Researcher: The target is GTP pyrophosphokinase from Gammaproteobacteria, possibly a single domain of it: MVRVTANDRSGLLRDITTILANEKVNVLGVASRSDIKQQIATIDMTIEIYNLQVLGRVLGKLNQVPDVIDARRLHGN

The starting design is a 70-residue minibinder: SNLNAANLSRADNIMVMIFAQKAIKEGTASRERIERLMRLLEGMMKSPKLSEADKEFARRLRDRLAAMLQ

Folding the sequences together gives this model.
Amino acid sequence: MVRVTANDRSGLLRDITTILANEKVNVLGVASRSDIKQQIATIDMTIEIYNLQVLGRVLGKLNQVPDVIDARRLHGN
Amino acid sequence: SNLNAANLSRADNIMVMIFAQKAIKEGTASRERIERLMRLLEGMMKSPKLSEADKEFARRLRDRLAAMLQ
Repeated sequence: MVRVTANDRSGLLRDITTILANEKVNVLGVASRSDIKQQIATIDMTIEIYNLQVLGRVLGKLNQVPDVIDARRLHGN
Repeated sequence: SNLNAANLSRADNIMVMIFAQKAIKEGTASRERIERLMRLLEGMMKSPKLSEADKEFARRLRDRLAAMLQ
């Protein structure tokens, strides 16, 4: 599972979804939480990936998006 | 997934954005899948849960999918 934590701003979803759409990964599920008072969005994505190099590239690109605070792999399920 | 165009959650909107962009990029999605994605995007264009910029992005994706059916 990949978690993106970001300052919620106009165009954030476009930027994040474009990265996921351009990579050869299967997105199996999404969960999103927004804290309107703090203007922070958390987006958890369940991704089927066949190698760690693809995962690393996806995380690297997500971390370069303006207003993304952090994008990381979550260990576990 | 079994998404309904009437009342998409924020997570559903993110999924639709991803799937629509993949369908446009791949160019091989079935007519039925394209039409369903277009209906979901049309619901997004009316959603109070999206900013005006995200609604405009949904409109552009919907238009690109519609062009694929021509």

Where does it sit?

Modeller: Its first helix lies between the target helix carrying Leu13 and Thr17 and the strand carrying Val27 and Val30. Every structure and outcome here is a prediction, with no experiment behind it.

Researcher: What comes of the first trial, binder methionine 17 to leucine?

Modeller: It is expected to help and becomes the current lead. Both side chains rest against target Leu13 and Thr17, though binder Arg10 loses a hydrogen bond to target Ser34. The less flexible leucine may settle there more readily.

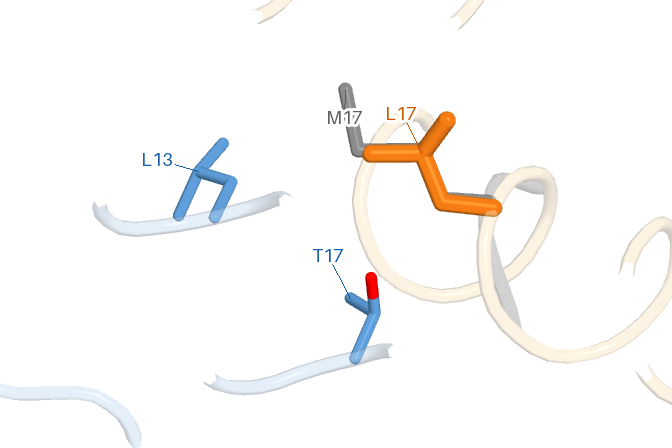
Methionine 17 to leucine beside target Leu13 and Thr17, with the old side chain gray, the new orange and target residues blue. The close-ups each come from a single predicted structure, whose polar contacts are dashed; only those that persist from model to model count as bonds in the text.

Researcher: And aspartate 54 to tryptophan, in the third helix?

Modeller: That is predicted to be strongly deleterious. Aspartate contacts target Gly11 and Leu13 and hydrogen-bonds to the backbone of Arg14. With tryptophan, perhaps too bulky here, the binder cannot be placed reliably.

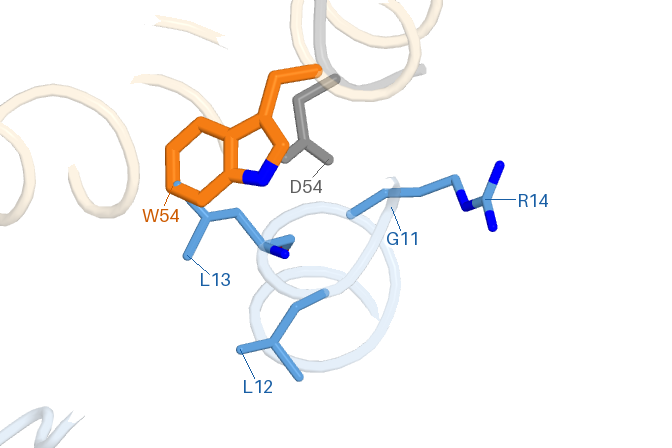
Aspartate 54 to tryptophan, overlaid on the earlier pose near target Gly11 through Arg14.

Researcher: What about phenylalanine 19 to leucine with glycine 43 to alanine?

Modeller: The pair is predicted to be beneficial, and both are kept. In the first helix, Phe19 only grazes target Val27, and leucine makes no lasting contact. Position 43, in the second helix, makes none either way. Alanine may steady that helix, but neither mutation can be credited alone.

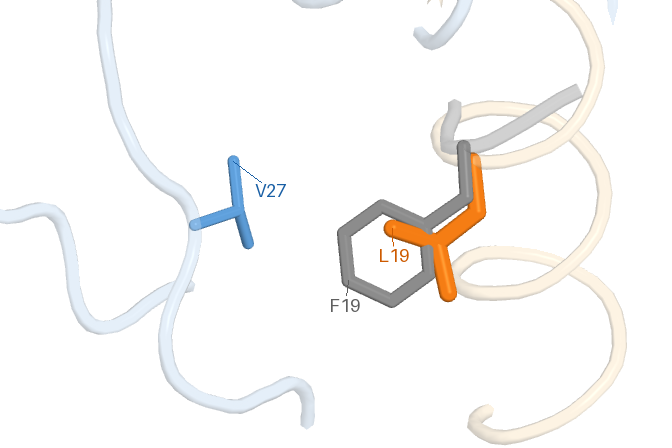
Phenylalanine 19 to leucine near target Val27.

Researcher: How does aspartate 54 to proline fare?

Modeller: It is expected to hurt badly. The binder shifts, leaving proline brushing target Asn26, Val27 and Leu28. Proline cannot reproduce aspartate's side-chain hydrogen bond and may also distort the helix.

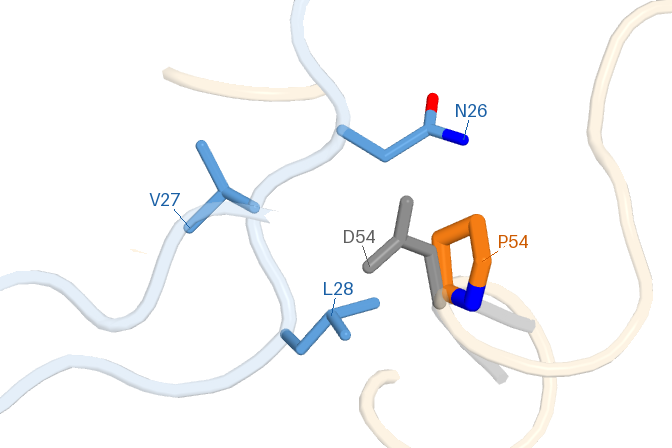
Aspartate 54 to proline near target Asn26, Val27 and Leu28, with the old binder overlaid on the new pose.

Researcher: Lysine 22 to arginine, in the first helix?

Modeller: This is predicted to be neutral, so lysine stays. Both touch target Ala21 and hydrogen-bond to the backbone of Glu23 and Val25. Arginine also reaches the target's Leu20 backbone, but either long donor seems adequate.

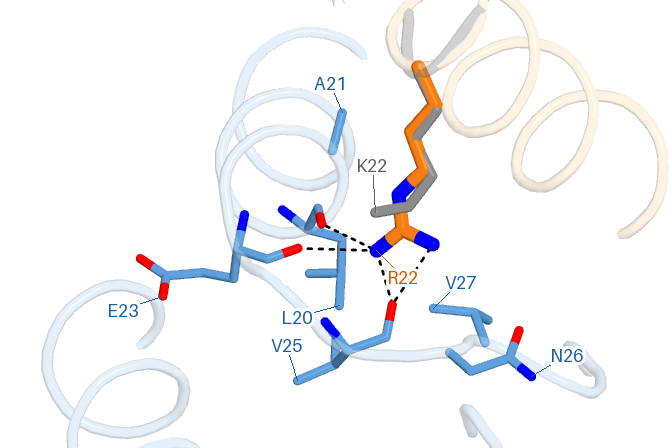
Lysine 22 to arginine beside target Leu20, Ala21, Glu23 and Val25.

Researcher: Methionine 15 to tryptophan, together with alanine 53 to glycine?

Modeller: Together they are expected to hurt greatly. In the first helix, tryptophan keeps methionine's contacts with target Val27 and Gly29 and adds Leu28 and Val30. In the third, glycine retains a backbone hydrogen bond to target Ser10 but loses alanine's packing there. An awkward ring or a loosened helix could be responsible.

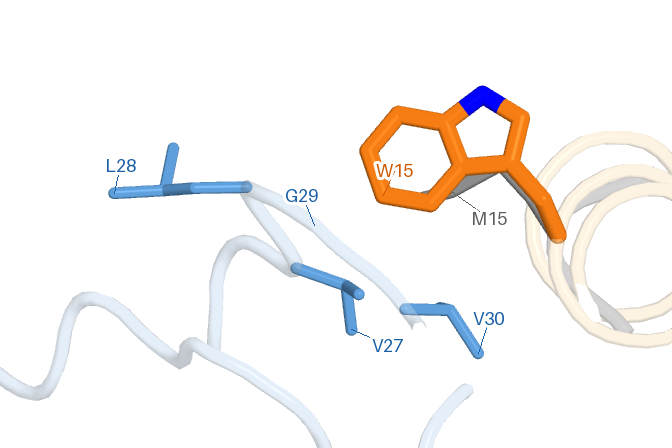
Methionine 15 to tryptophan along target Val27 through Val30.

Researcher: What does leucine 50 to phenylalanine do in the binder's loop?

Modeller: It is predicted to be highly deleterious. Leucine just brushes target Leu13, while phenylalanine finds no stable contact. Binder Leu17, Ser51 and Ala53 also lose interactions with target Leu13, Gly11 and Ser10 respectively, suggesting that leucine helps position its neighbors.

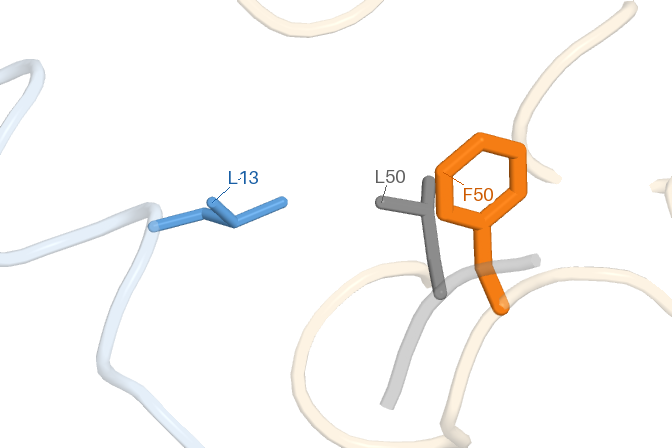
Leucine 50 to phenylalanine near target Leu13.

Researcher: Isoleucine 18 to valine, in the first helix?

Modeller: That mutation is expected to hurt. Isoleucine spans target Thr17, Leu20 and Val27. Valine, one carbon smaller, keeps the first two but seems too short to reach Val27 on the strand.

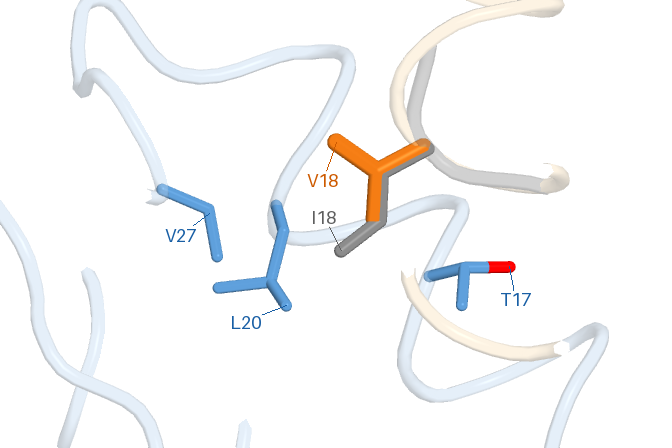
Isoleucine 18 to valine among target Thr17, Leu20 and Val27.

Researcher: And leucine 17 to tyrosine with glutamine 21 to phenylalanine, on that same helix?

Modeller: The combination is predicted to be severely deleterious. Tyrosine keeps leucine's partners, but phenylalanine only rests against target Thr18 and Ala21, without glutamine's hydrogen bonds to Thr17 and Thr18. Binder Met15, Ile18 and Lys22 lose contacts too. Lost polar bonds, added bulk or both may be to blame.

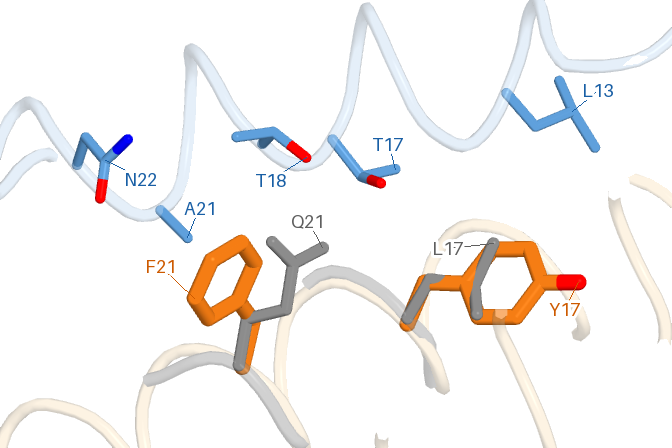
Leucine 17 to tyrosine and glutamine 21 to phenylalanine facing target Leu13, Thr17, Thr18 and Ala21.

Researcher: Asparagine 13 to serine, also in the first helix?

Modeller: It is expected to help and joins the current lead. Neither residue holds a target contact, so the cause is unclear. Elsewhere, binder Ile14 gains contact with target Thr17, and binder Asp54 adds a hydrogen bond to the target's Leu13 backbone, hinting at an indirect effect.

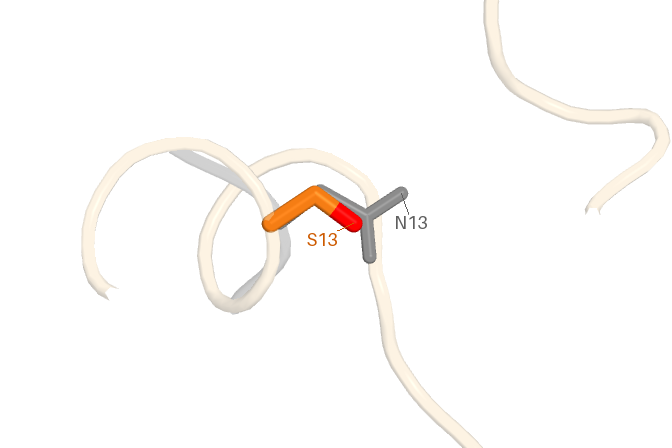
Asparagine 13 to serine, with no target residue close enough to show.

Researcher: What happens with aspartate 54 to valine?

Modeller: Valine is expected to hurt considerably. It still touches target Leu13 but loses Gly11 and the backbone hydrogen bonds to Leu13 and Arg14. These lie at the start of a target helix, where exposed amides probably favor a negatively charged acceptor.

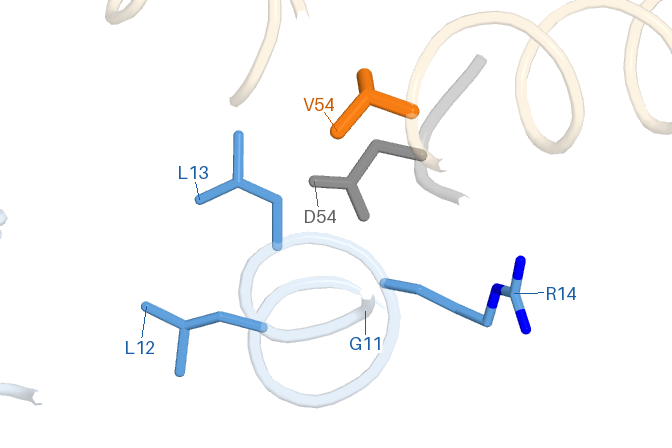
Aspartate 54 to valine beside target Gly11 through Arg14.

Researcher: Lysine 22 to leucine plus aspartate 54 to histidine?

Modeller: This pairing is predicted to be strongly deleterious. The binder sits differently, with leucine against target Ser32 and histidine against Asn26 and Val27, bonding to the latter's backbone. Both positions lose their original backbone hydrogen bonds, which may have set the orientation.

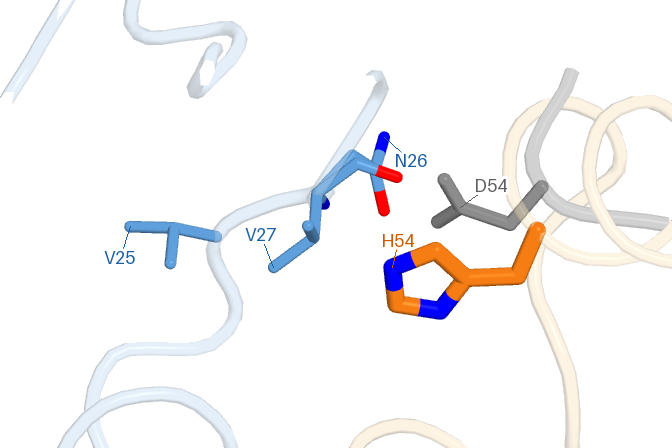
Aspartate 54 to histidine near target Val25, Asn26 and Val27, with the old binder overlaid on the new pose.

Researcher: How about methionine 15 to isoleucine with leucine 17 to glutamine?

Modeller: They are expected to hurt a great deal. Isoleucine trades target Val27 and Gly29 for Val30. Glutamine hydrogen-bonds to target Thr17 but leaves Leu13, and binder Ser51 lets go of the target loop. Poorer hydrophobic packing is plausible, though the two effects cannot be separated.

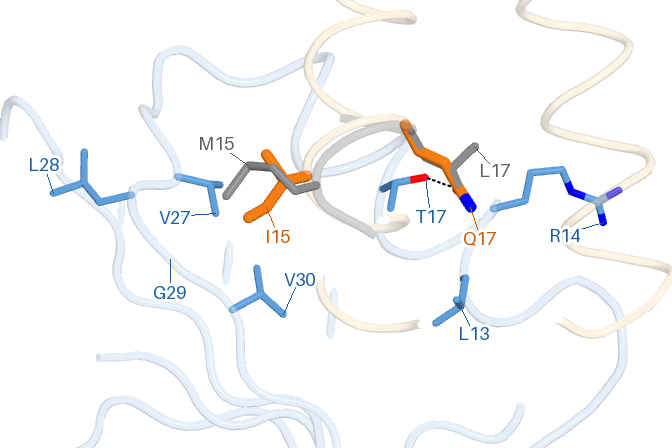
Methionine 15 to isoleucine and leucine 17 to glutamine near target Leu13, Thr17 and Val27 through Val30.

Researcher: Isoleucine 14 to tyrosine and glutamine 21 to glutamate, both in the first helix?

Modeller: That pair is predicted to be highly deleterious. Tyrosine adds target Ile16 to isoleucine's partners, Leu13, Thr17, Val30 and Ile43. Glutamate hydrogen-bonds to target Thr18 but no longer Thr17, and binder Ser51 loses target Ser10. Either crowding by the ring or the new charge might explain it.

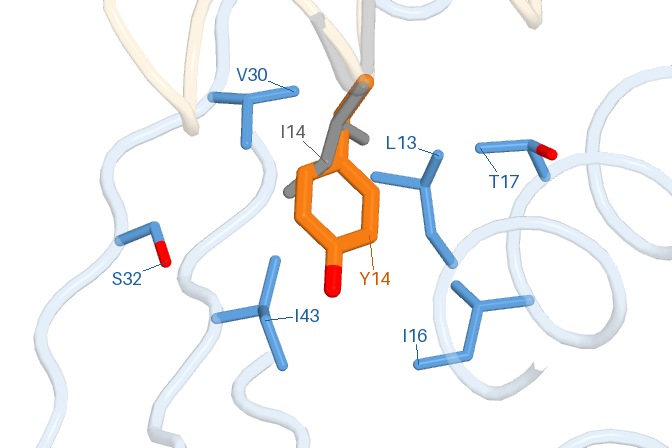
Isoleucine 14 to tyrosine among target Leu13, Ile16, Thr17, Val30 and Ile43.

Researcher: Aspartate 54 to tyrosine?

Modeller: It is expected to hurt badly. Tyrosine still touches target Gly11 and Leu13, but its hydrogen bonds go to the backbone of Leu12 and Leu13 instead of Leu13 and Arg14. Binder Ser51 also parts from target Ser10. Hydrogen bonding alone apparently cannot replace aspartate's size and charge.

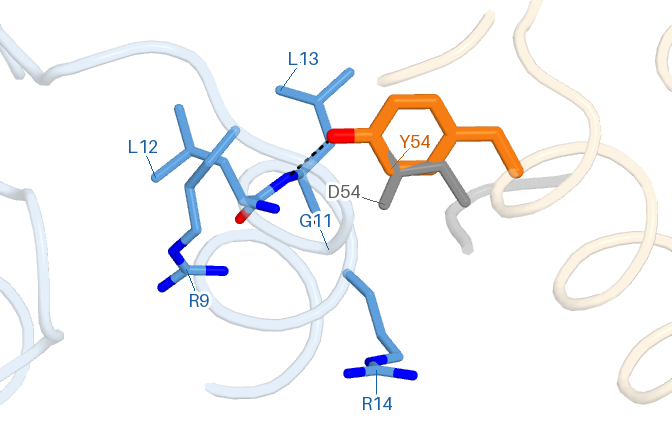
Aspartate 54 to tyrosine beside target Arg9 and Gly11 through Arg14.

Researcher: And lysine 22 to isoleucine?

Modeller: The change is predicted to be severely deleterious. Contact with target Ala21 survives, but the backbone hydrogen bonds to Glu23 and Val25 vanish, as does binder Lys25's bond to target Asn22. Since arginine is tolerated, a long, positive donor seems important.

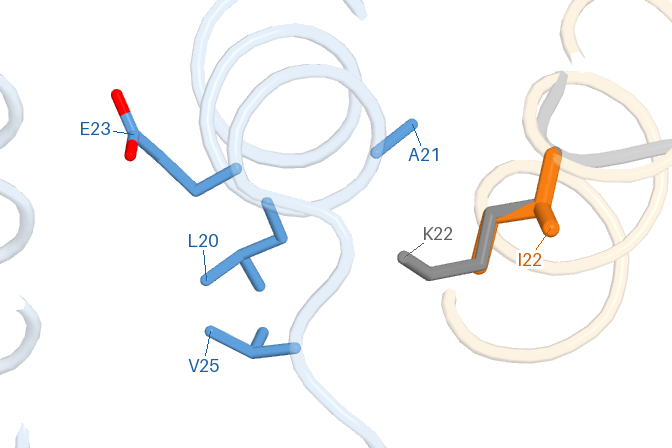
Lysine 22 to isoleucine beside target Leu20, Ala21, Glu23 and Val25.

Researcher: What of serine 51 to alanine with phenylalanine 57 to tryptophan?

Modeller: Together they are predicted to be neutral, and the current lead stands. In the loop, alanine still touches target Ser10 but gives up serine's hydrogen bonds to Ser10 and Gly11. In the third helix, either ring lies against target Arg14. Binder Asp54 gains a bond to the target's Gly11 backbone, which may compensate.

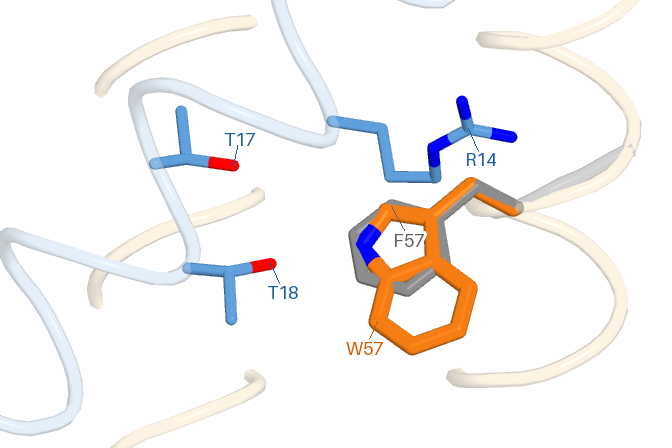
Phenylalanine 57 to tryptophan near target Arg14, Thr17 and Thr18.

Researcher: Which design is best overall?

Modeller: The one combining asparagine 13 to serine, methionine 17 to leucine, phenylalanine 19 to leucine and glycine 43 to alanine. These are expected to help greatly relative to the start, and the interface is confidently predicted. Its sequence is: SNLNAANLSRADSIMVLILAQKAIKEGTASRERIERLMRLLEAMMKSPKLSEADKEFARRLRDRLAAMLQ

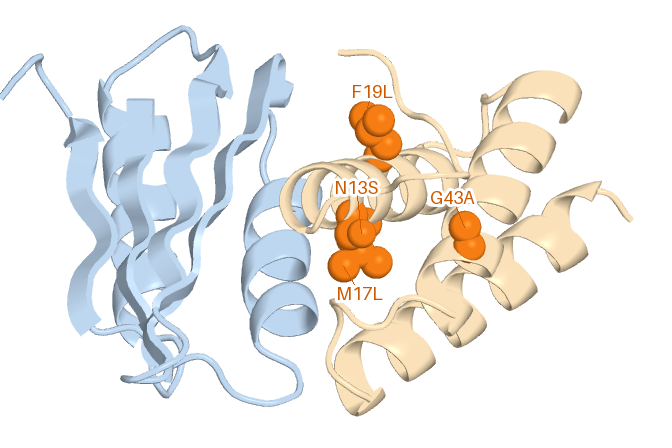
The final complex, with the target pale blue, the binder pale orange and mutated side chains as orange spheres.

Researcher: So what does this target want from a binder?

Modeller: The predictions favor a nonaromatic, hydrophobic face of binder Ala11, Ile14, Met15, Leu17 and Ile18, covering target Leu13, Thr17, Leu20, Val27 and Val30. Around it, they favor aspartate at binder position 54 for the start of the target helix, and lysine or arginine at 22 for the backbone beyond its other end. Binder Gln21 bonds to the target threonines, binder Arg10 forms a salt bridge with target Asp8, and a ring at binder position 57 covers target Arg14. Small changes outside the interface can also help.

They disfavor replacing binder Asp54, shortening Ile18, putting phenylalanine at 50 or making 22 hydrophobic. Large rings at 14, 15, 17 or 21 and glutamine at 17 also look risky, though that evidence comes only from paired mutations.